The site on this nucleotidyltransferase domain-containing protein from Bacillota posed a mixed chemical problem. A helix bearing aromatic and aliphatic side chains lay beside loops and a strand that offered carboxylates and backbone polar groups, so a binder had to cover a hydrophobic surface while accommodating its polar border. All structures and binding outcomes described here were computed by a model, and none was measured.

Target sequence: MNAQTNEIPQQYREDIDKALRILKAEGCTEVYLFGSLAEGRFNEGSDIDLAVKGCPKGKYYKIFGKLLMELNHSVDLIDLDRKNDFVRYIEQEGALLYVQ

Starting minibinder, 78 residues: PLPKLSAAEARRQLAELRDRAAAEGREVFDELKEVIDNPAGIYAPPRSFRRRISRYSSSRSERRLFAEALRIISRYLQ

The two are predicted to dock like this:
């Protein structure tokens, strides 16, 4: 039995599964959660905070727009291959939950 | 795939969408317009930009407007 365990609510899991299909179909190789869902802290109206590696160059805006259109929750998307202070912070803090 | 947009066409379409957005969300469209002017610098936008989209897109109608705007940007950058 795996203690891995963050019991993400079903409506969020359905959206995360849809996001995974979209991200993989667009060519992203690794998908992570961060933020409140990754840390098990849920509020009404929590965003789905996604981070990705390996996405084809130039596709960020296309993919983000598709997620906003297709998902039922507010979504954020960051590209881990484009380093900035926030990306370095979340990688350093170990706050990323690998999904696929 | 749809044809690439010129900068002028992308600006025009983005302005039309901005006019339909609620006042508190219009700052996001101003930041998206800057992508047209400086595309190389915005492939990984800063967290403050992304948090504005998240905070102003809580309604489904606003999310659809932002999604349309991001598609315009994508067609411009294509």
């Amino acid at each position: 039995m795996n203690a891995q365990t963050n019991e993400i609510p079903q409506q969020y899991r359905e959206d995360i599964d849809k996001a995974l299909r979209i991200l993989k179909a667009e060519g992203c190789t690794e998908v992570y959660l961060f933020g409140s869902l990754a840390e098990g802290r849920f509020n009404e109206g929590s965003d789905i905070d996604l981070a990705v590696k390996g996405c084809p160059k130039g596709k960020y805006y296309k993919i983000f727009g598709k997620l906003l259109m297709e998902l039922n929750h507010s979504v954020d998307l960051i590209d881990l291959d484009r380093k900035n202070d926030f990306v370095r912070y979340i990688e350093q803090e170990g706050a990323l939950l690998y999904v696929q | 795939p749809l044809p690439k947009l010129s900068a002028a066409e992308a600006r025009r379409q983005l302005a039309e969408l901005r006019d339909r957005a609620a006042a508190e969300g219009r700052e996001v469209f101003d930041e998206l317009k800057e992508v047209i002017d400086n595309p190389a610098g915005i492939y990984a936008p800063p967290r403050s930009f992304r948090r504005r989209i998240s905070r102003y897109s809580s309604s489904r109608s606003e999310r659809r407007l932002f999604a349309e705007a991001l598609r315009i940007i994508s067609r411009y950058l294509q």

In the starting design, the binder's fourth helix lay against target Tyr61, Phe64, Gly65 and Met69, while its third helix reached target Asp47 and Asp76. Each variant was compared with the baseline, meaning the best design up to that point. All substitutions were in the binder.

## Variant 1: V35A, R60Y, L70T

Together, V35A, R60Y and L70T were predicted to weaken binding greatly. Binder Leu70 had rested against target Tyr61, Phe64 and Gly65, Arg60 had hydrogen-bonded to target Asn72, and Val35 had grazed target Tyr61. The variant could not be placed reliably on the target. A polar threonine may have suited the aromatic patch poorly, but its effect was not isolated.

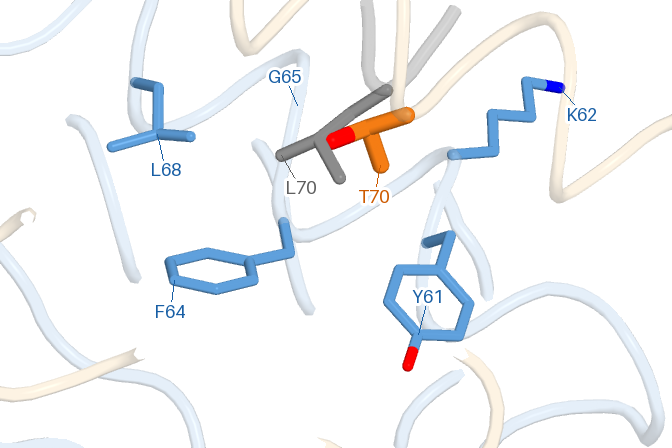
L70T is shown with the old side chain in gray, the new one in orange, and target Tyr61, Lys62, Phe64, Gly65 and Leu68 in blue. In every panel, a dashed line is a polar contact in that particular model; a bond that most other predictions lack is treated as absent in the text.

## Variant 2: R64Q

R64Q alone was expected to reduce affinity sharply. In the fourth helix, binder Arg64 had lain against target Met69, and no dependable complex emerged with glutamine. Arginine's long aliphatic stem may have covered the methionine in a way the shorter amide could not.

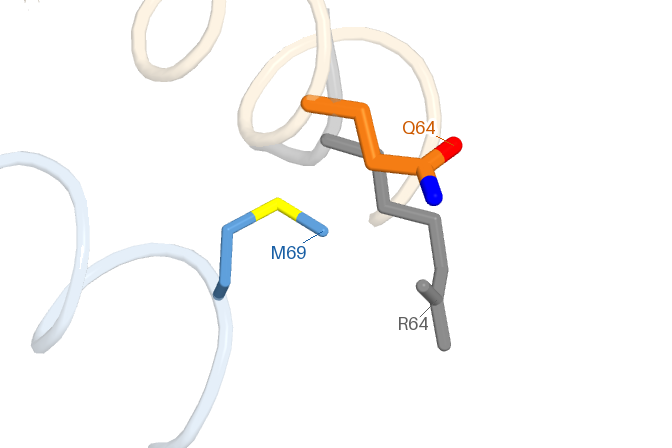
R64Q is shown beside target Met69.

## Variant 3: A44D, R64L, I73Y

The combination of A44D, R64L and I73Y was predicted to be very harmful. Binder Ala44 had sat in a loop at the fringe of target Arg82 and Asn84, while Arg64 and Ile73 had covered target Met69 and Tyr61, respectively. The variant's binding mode was uncertain, so the contacts could not apportion the loss.

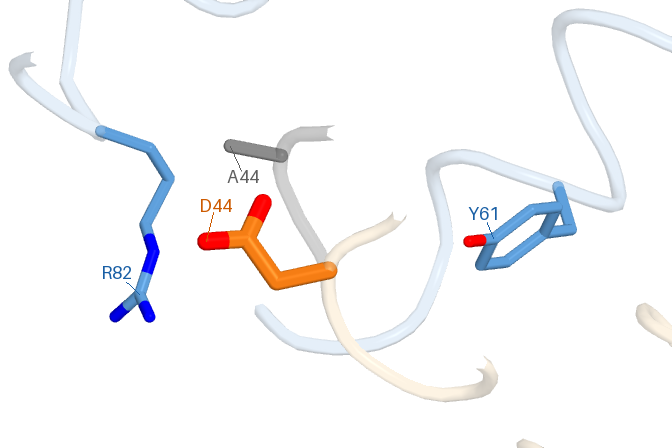
A44D is overlaid on the baseline pose near target Tyr61 and Arg82.

## Variant 4: R63E

The charge reversal R63E was predicted to impair binding severely. From the fourth helix, binder Arg63 had formed hydrogen bonds to the backbone of target Leu71 and His73. Glutamate cannot donate such bonds to carbonyl oxygens, which plausibly explained why no well-defined complex was obtained.

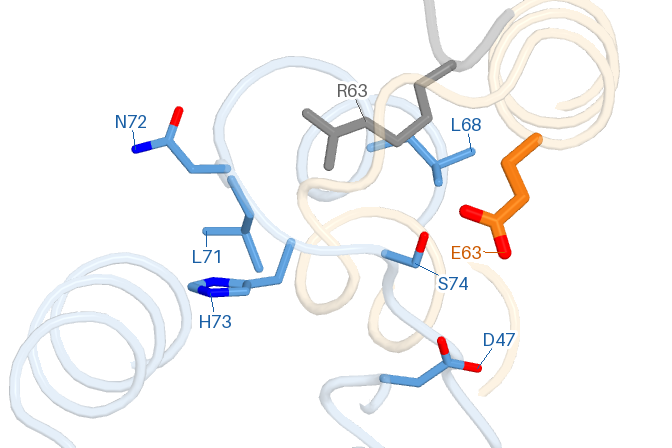
R63E is overlaid on the baseline pose near target Leu71, Asn72, His73 and Ser74.

## Variant 5: R47K, R64Y, A67Q

Introducing R47K, R64Y and A67Q was predicted to diminish binding greatly. Binder Arg47 had contacted target Phe86, Arg64 had met target Met69, and Ala67 had fitted against target Gly65 and Met69. Glutamine may have been too large for that close approach between helices, although the variant gave no trustworthy structure in which to check this.

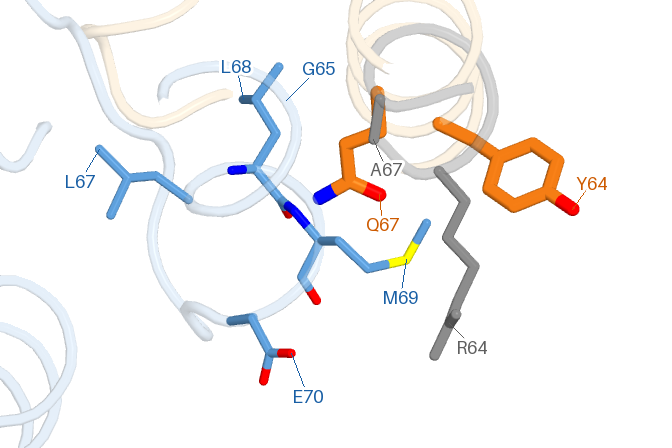
A67Q and R64Y are overlaid on the baseline pose near target Gly65, Leu68 and Met69.

## Variant 6: R63K, L70D, I73P

R63K, L70D and I73P were expected to reduce affinity by a wide margin. Binder Arg63 had bonded to the target backbone, and Leu70 and Ile73 had flanked target Tyr61. The variant had no reliable placement, and each change carried a plausible cost: lysine offers less hydrogen-bonding reach, aspartate resists burial, and proline disrupts helices.

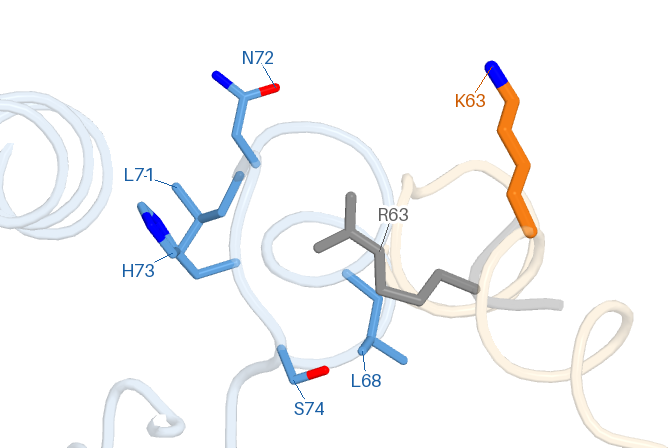
R63K is overlaid on the baseline pose near target Leu68, Leu71, Asn72 and His73.

## Variant 7: Y43D

Y43D was predicted to strengthen binding greatly, and this variant replaced the starting design as the baseline. The binder's loop tyrosine had leaned on target Gly58, whereas aspartate formed a salt bridge with target Arg82. Elsewhere, binder Ser57 gained a hydrogen bond to target Ser74, and Arg63 lost its bond to the backbone of target His73. Charge complementarity at the edge of the site probably contributed to the gain.

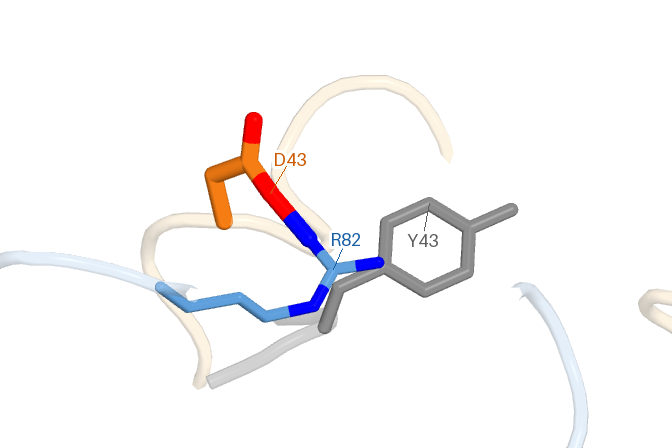
Y43D is shown near target Arg82, with the earlier binder overlaid on the new pose.

## Variant 8: I73Q

On the new baseline, I73Q was predicted to be highly harmful. Binder Ile73 had presented a nonpolar surface from the fourth helix to target Tyr61, and with glutamine the complex became uncertain. A polar amide was probably a poor partner for the ring.

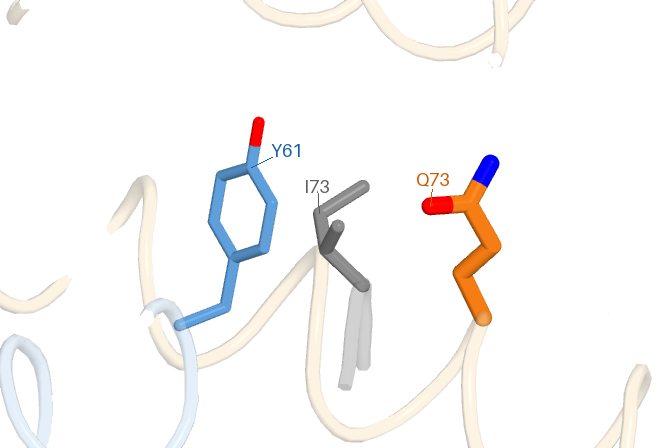
I73Q is overlaid on the baseline pose beside target Tyr61.

## Variant 9: A44G, S58R, R71L

A44G, S58R and R71L were jointly predicted to improve binding, and all were carried forward. Binder positions 44 and 71 had lacked persistent contacts, but Gly44 now hydrogen-bonded through its backbone to target Tyr61, and Leu71 rested on target Lys62, presumably along its aliphatic stem. Binder Arg58 only skimmed target Gly45 and Ser74, losing the backbone hydrogen bond that Ser58 had made to the latter.

Binder Pro45 also reached target Phe64, while Arg50 lost its packing against target Asp76. The new contacts may have outweighed the losses, but no single substitution could be credited.

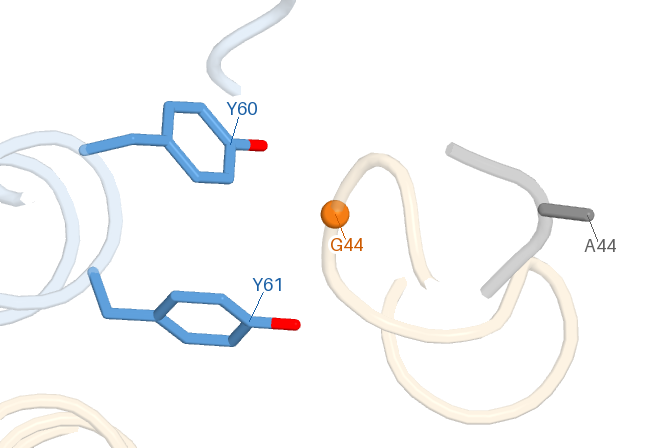
A44G is shown near target Tyr60 and Tyr61, with the earlier binder overlaid on the new pose.

## Variant 10: R58Q, L70Y, L77F

The set R58Q, L70Y and L77F was predicted to weaken binding substantially. Binder Leu70 and Leu77 had both engaged target Tyr61, but none of the new residues held a lasting contact. The binder shifted, breaking the bond from Gly44 to target Tyr61 and separating Pro45 from target Tyr60 and Phe64. The larger rings may not have fitted where the leucines had.

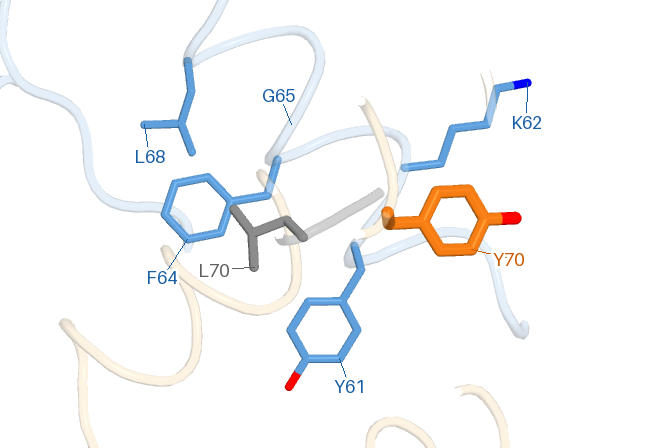
L70Y is shown with target Tyr61, Phe64, Gly65 and Leu68.

## Variant 11: S54K

S54K was predicted to be harmless but of no clear benefit, and it was not retained. In the third helix, binder Ser54 had hydrogen-bonded to target Asp47. Lysine formed salt bridges with target Asp47 and Asp49 and lay against Asp76, while binder Arg47 regained contact with target Phe86. The cost of desolvating and ordering a flexible charged side chain may have offset these additions.

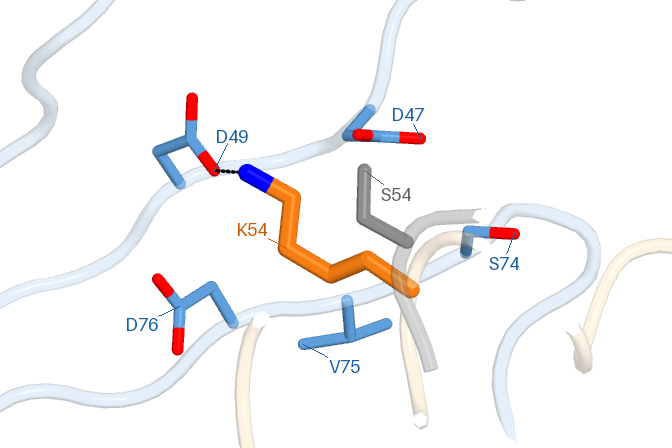
S54K is shown with target Asp47, Asp49 and Asp76.

## Variant 12: G41Y, A67G, L70V

Combining G41Y, A67G and L70V was expected to enhance affinity, and the variant became the baseline. Binder Tyr41 made a backbone hydrogen bond to target Tyr61, where glycine had made no consistent contact. Val70 kept the leucine's partners and added target Leu68, while Gly67 only brushed the surface that alanine had occupied.

Binder Arg47, Arg50 and Glu68 gained packing against target Phe86, Asp76 and Met69, respectively, and Pro45 left target Phe64. Smaller side chains may have let the helices settle together better, although their contribution could not be separated from that of G41Y.

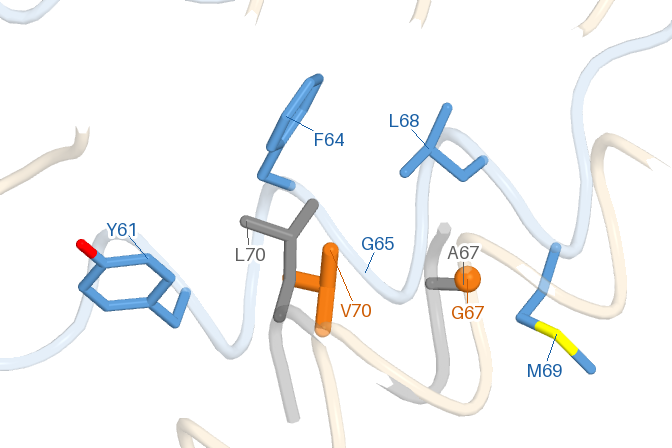
L70V and A67G are shown with target Tyr61, Phe64, Gly65, Leu68 and Met69.

## Variant 13: S59D

The loop substitution S59D was predicted to impair binding. Neither residue made a sustained contact with the target, yet binder Ile53 parted from target Leu68, and Ser57 lost its hydrogen bond to target Ser74. The effect therefore appeared indirect, perhaps through a change in loop shape.

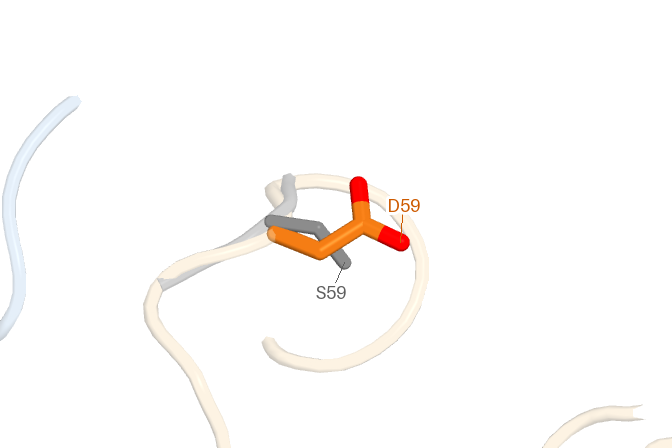
S59D is shown with no target residue near enough to be drawn.

## Variant 14: V35T, I42V, L71S

V35T, I42V and L71S were predicted to diminish binding markedly. Binder positions 35 and 42 met target Tyr61 much as before, but Ser71 gave up the leucine's contacts with target Lys62 and Gly65. Binder Arg64 and Glu68 also left target Met69, and Ser57 lost its bond to target Ser74, although the binder's own Ser74 gained one to the backbone of target Lys62. Removal of the leucine was the likeliest cause, though it was not tested alone.

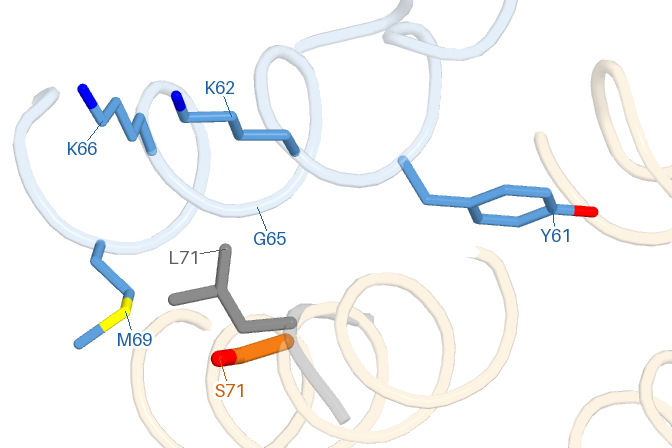
L71S is shown with target Lys62, Gly65, Lys66 and Met69.

## Variant 15: D43E, R50K, L71Q

Together, D43E, R50K and L71Q were expected to reduce affinity. Binder Asp43 by now only grazed target Arg82, whereas Glu43 lay against it and bonded to the backbone of target Gly58. Lys50 preserved the salt bridge to target Asp76 and added contacts with target Phe64 and the Leu77 backbone. Gln71 stayed against target Gly65 but exchanged packing on target Lys62 for a hydrogen bond to its backbone.

Binder Arg47 gained a salt bridge to target Asp76, and Glu68 lost target Met69. These changes, mostly gains, did not readily explain the outcome.

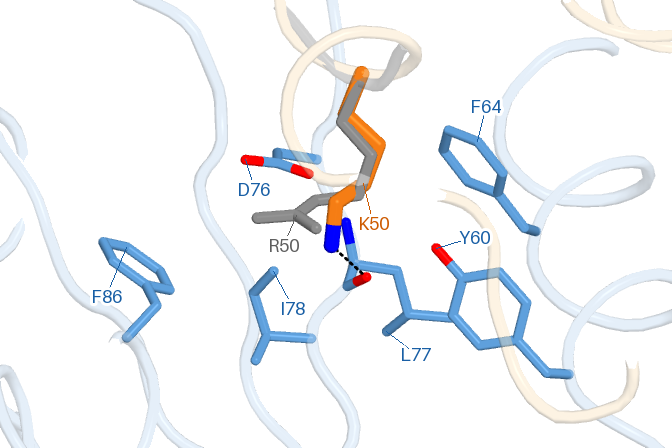
R50K is shown with target Phe64, Asp76, Leu77 and Phe86.

## Variant 16: D43Y, G44A, S54R

D43Y, G44A and S54R were predicted to be strongly harmful. Binder Asp43 and Gly44 had lightly touched target Tyr60, Tyr61 and Arg82, and Ser54 had bonded to target Asp47. No reliable complex was obtained. The variant reversed two retained substitutions, including the individually favorable Y43D, so the loss could not be assigned to the new arginine.

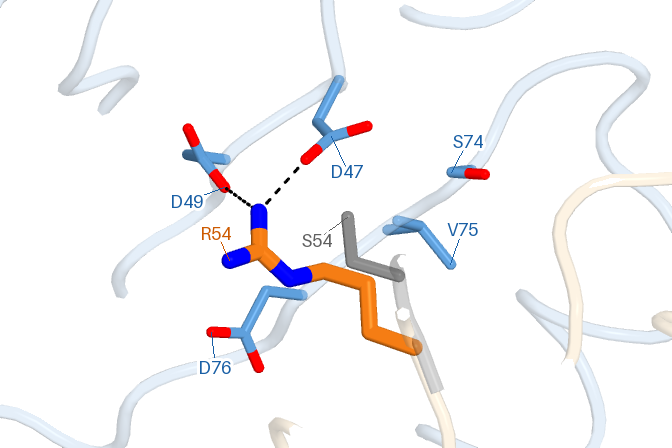
S54R is shown with target Asp47, Asp49 and Asp76.

## The resulting design and what the predictions favored

Variant 12 was the best design overall. Its accumulated substitutions, G41Y, Y43D, A44G, S58R, A67G, L70V and R71L, were predicted to boost binding greatly over the starting design, and its interface was modelled with confidence.

Final sequence: PLPKLSAAEARRQLAELRDRAAAEGREVFDELKEVIDNPAYIDGPPRSFRRRISRYSRSRSERRLFGEAVLIISRYLQ

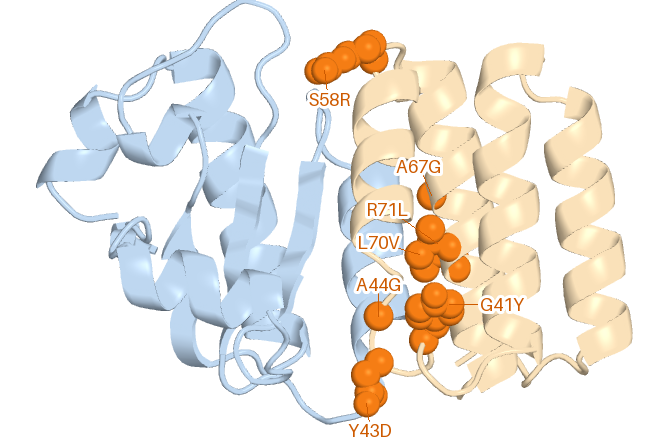
The final complex is shown with the target in pale blue, the binder in pale orange, and side chains that differ from the start as orange spheres.

The predictions favored a compact, aliphatic face against the target helix running from Tyr61 to Met69. Binder Val70, Leu71, Ile73 and Leu77 supplied it, supported by Val35, Pro45 and Ile53, with a small residue at position 67. Arginine was preferred over the replacements tried alone at positions 63 and 64, where it bonded to the target backbone and covered target Met69, respectively.

At the polar border, the favored design paired binder Arg50 with target Asp76, Ser54 and Arg58 with target Asp47, Ser57 with target Ser74, and Arg60 with target Asn72. Aspartate was strongly preferred to tyrosine at binder position 43, even though its salt bridge did not persist.

The predictions argued most directly against glutamate at binder position 63, glutamine at 64 or 73, and aspartate at 59. Combined substitutions also cautioned against polar residues at 70 and 71 and aromatic bulk along the fourth helix. Additional salt bridges did not by themselves ensure higher predicted affinity.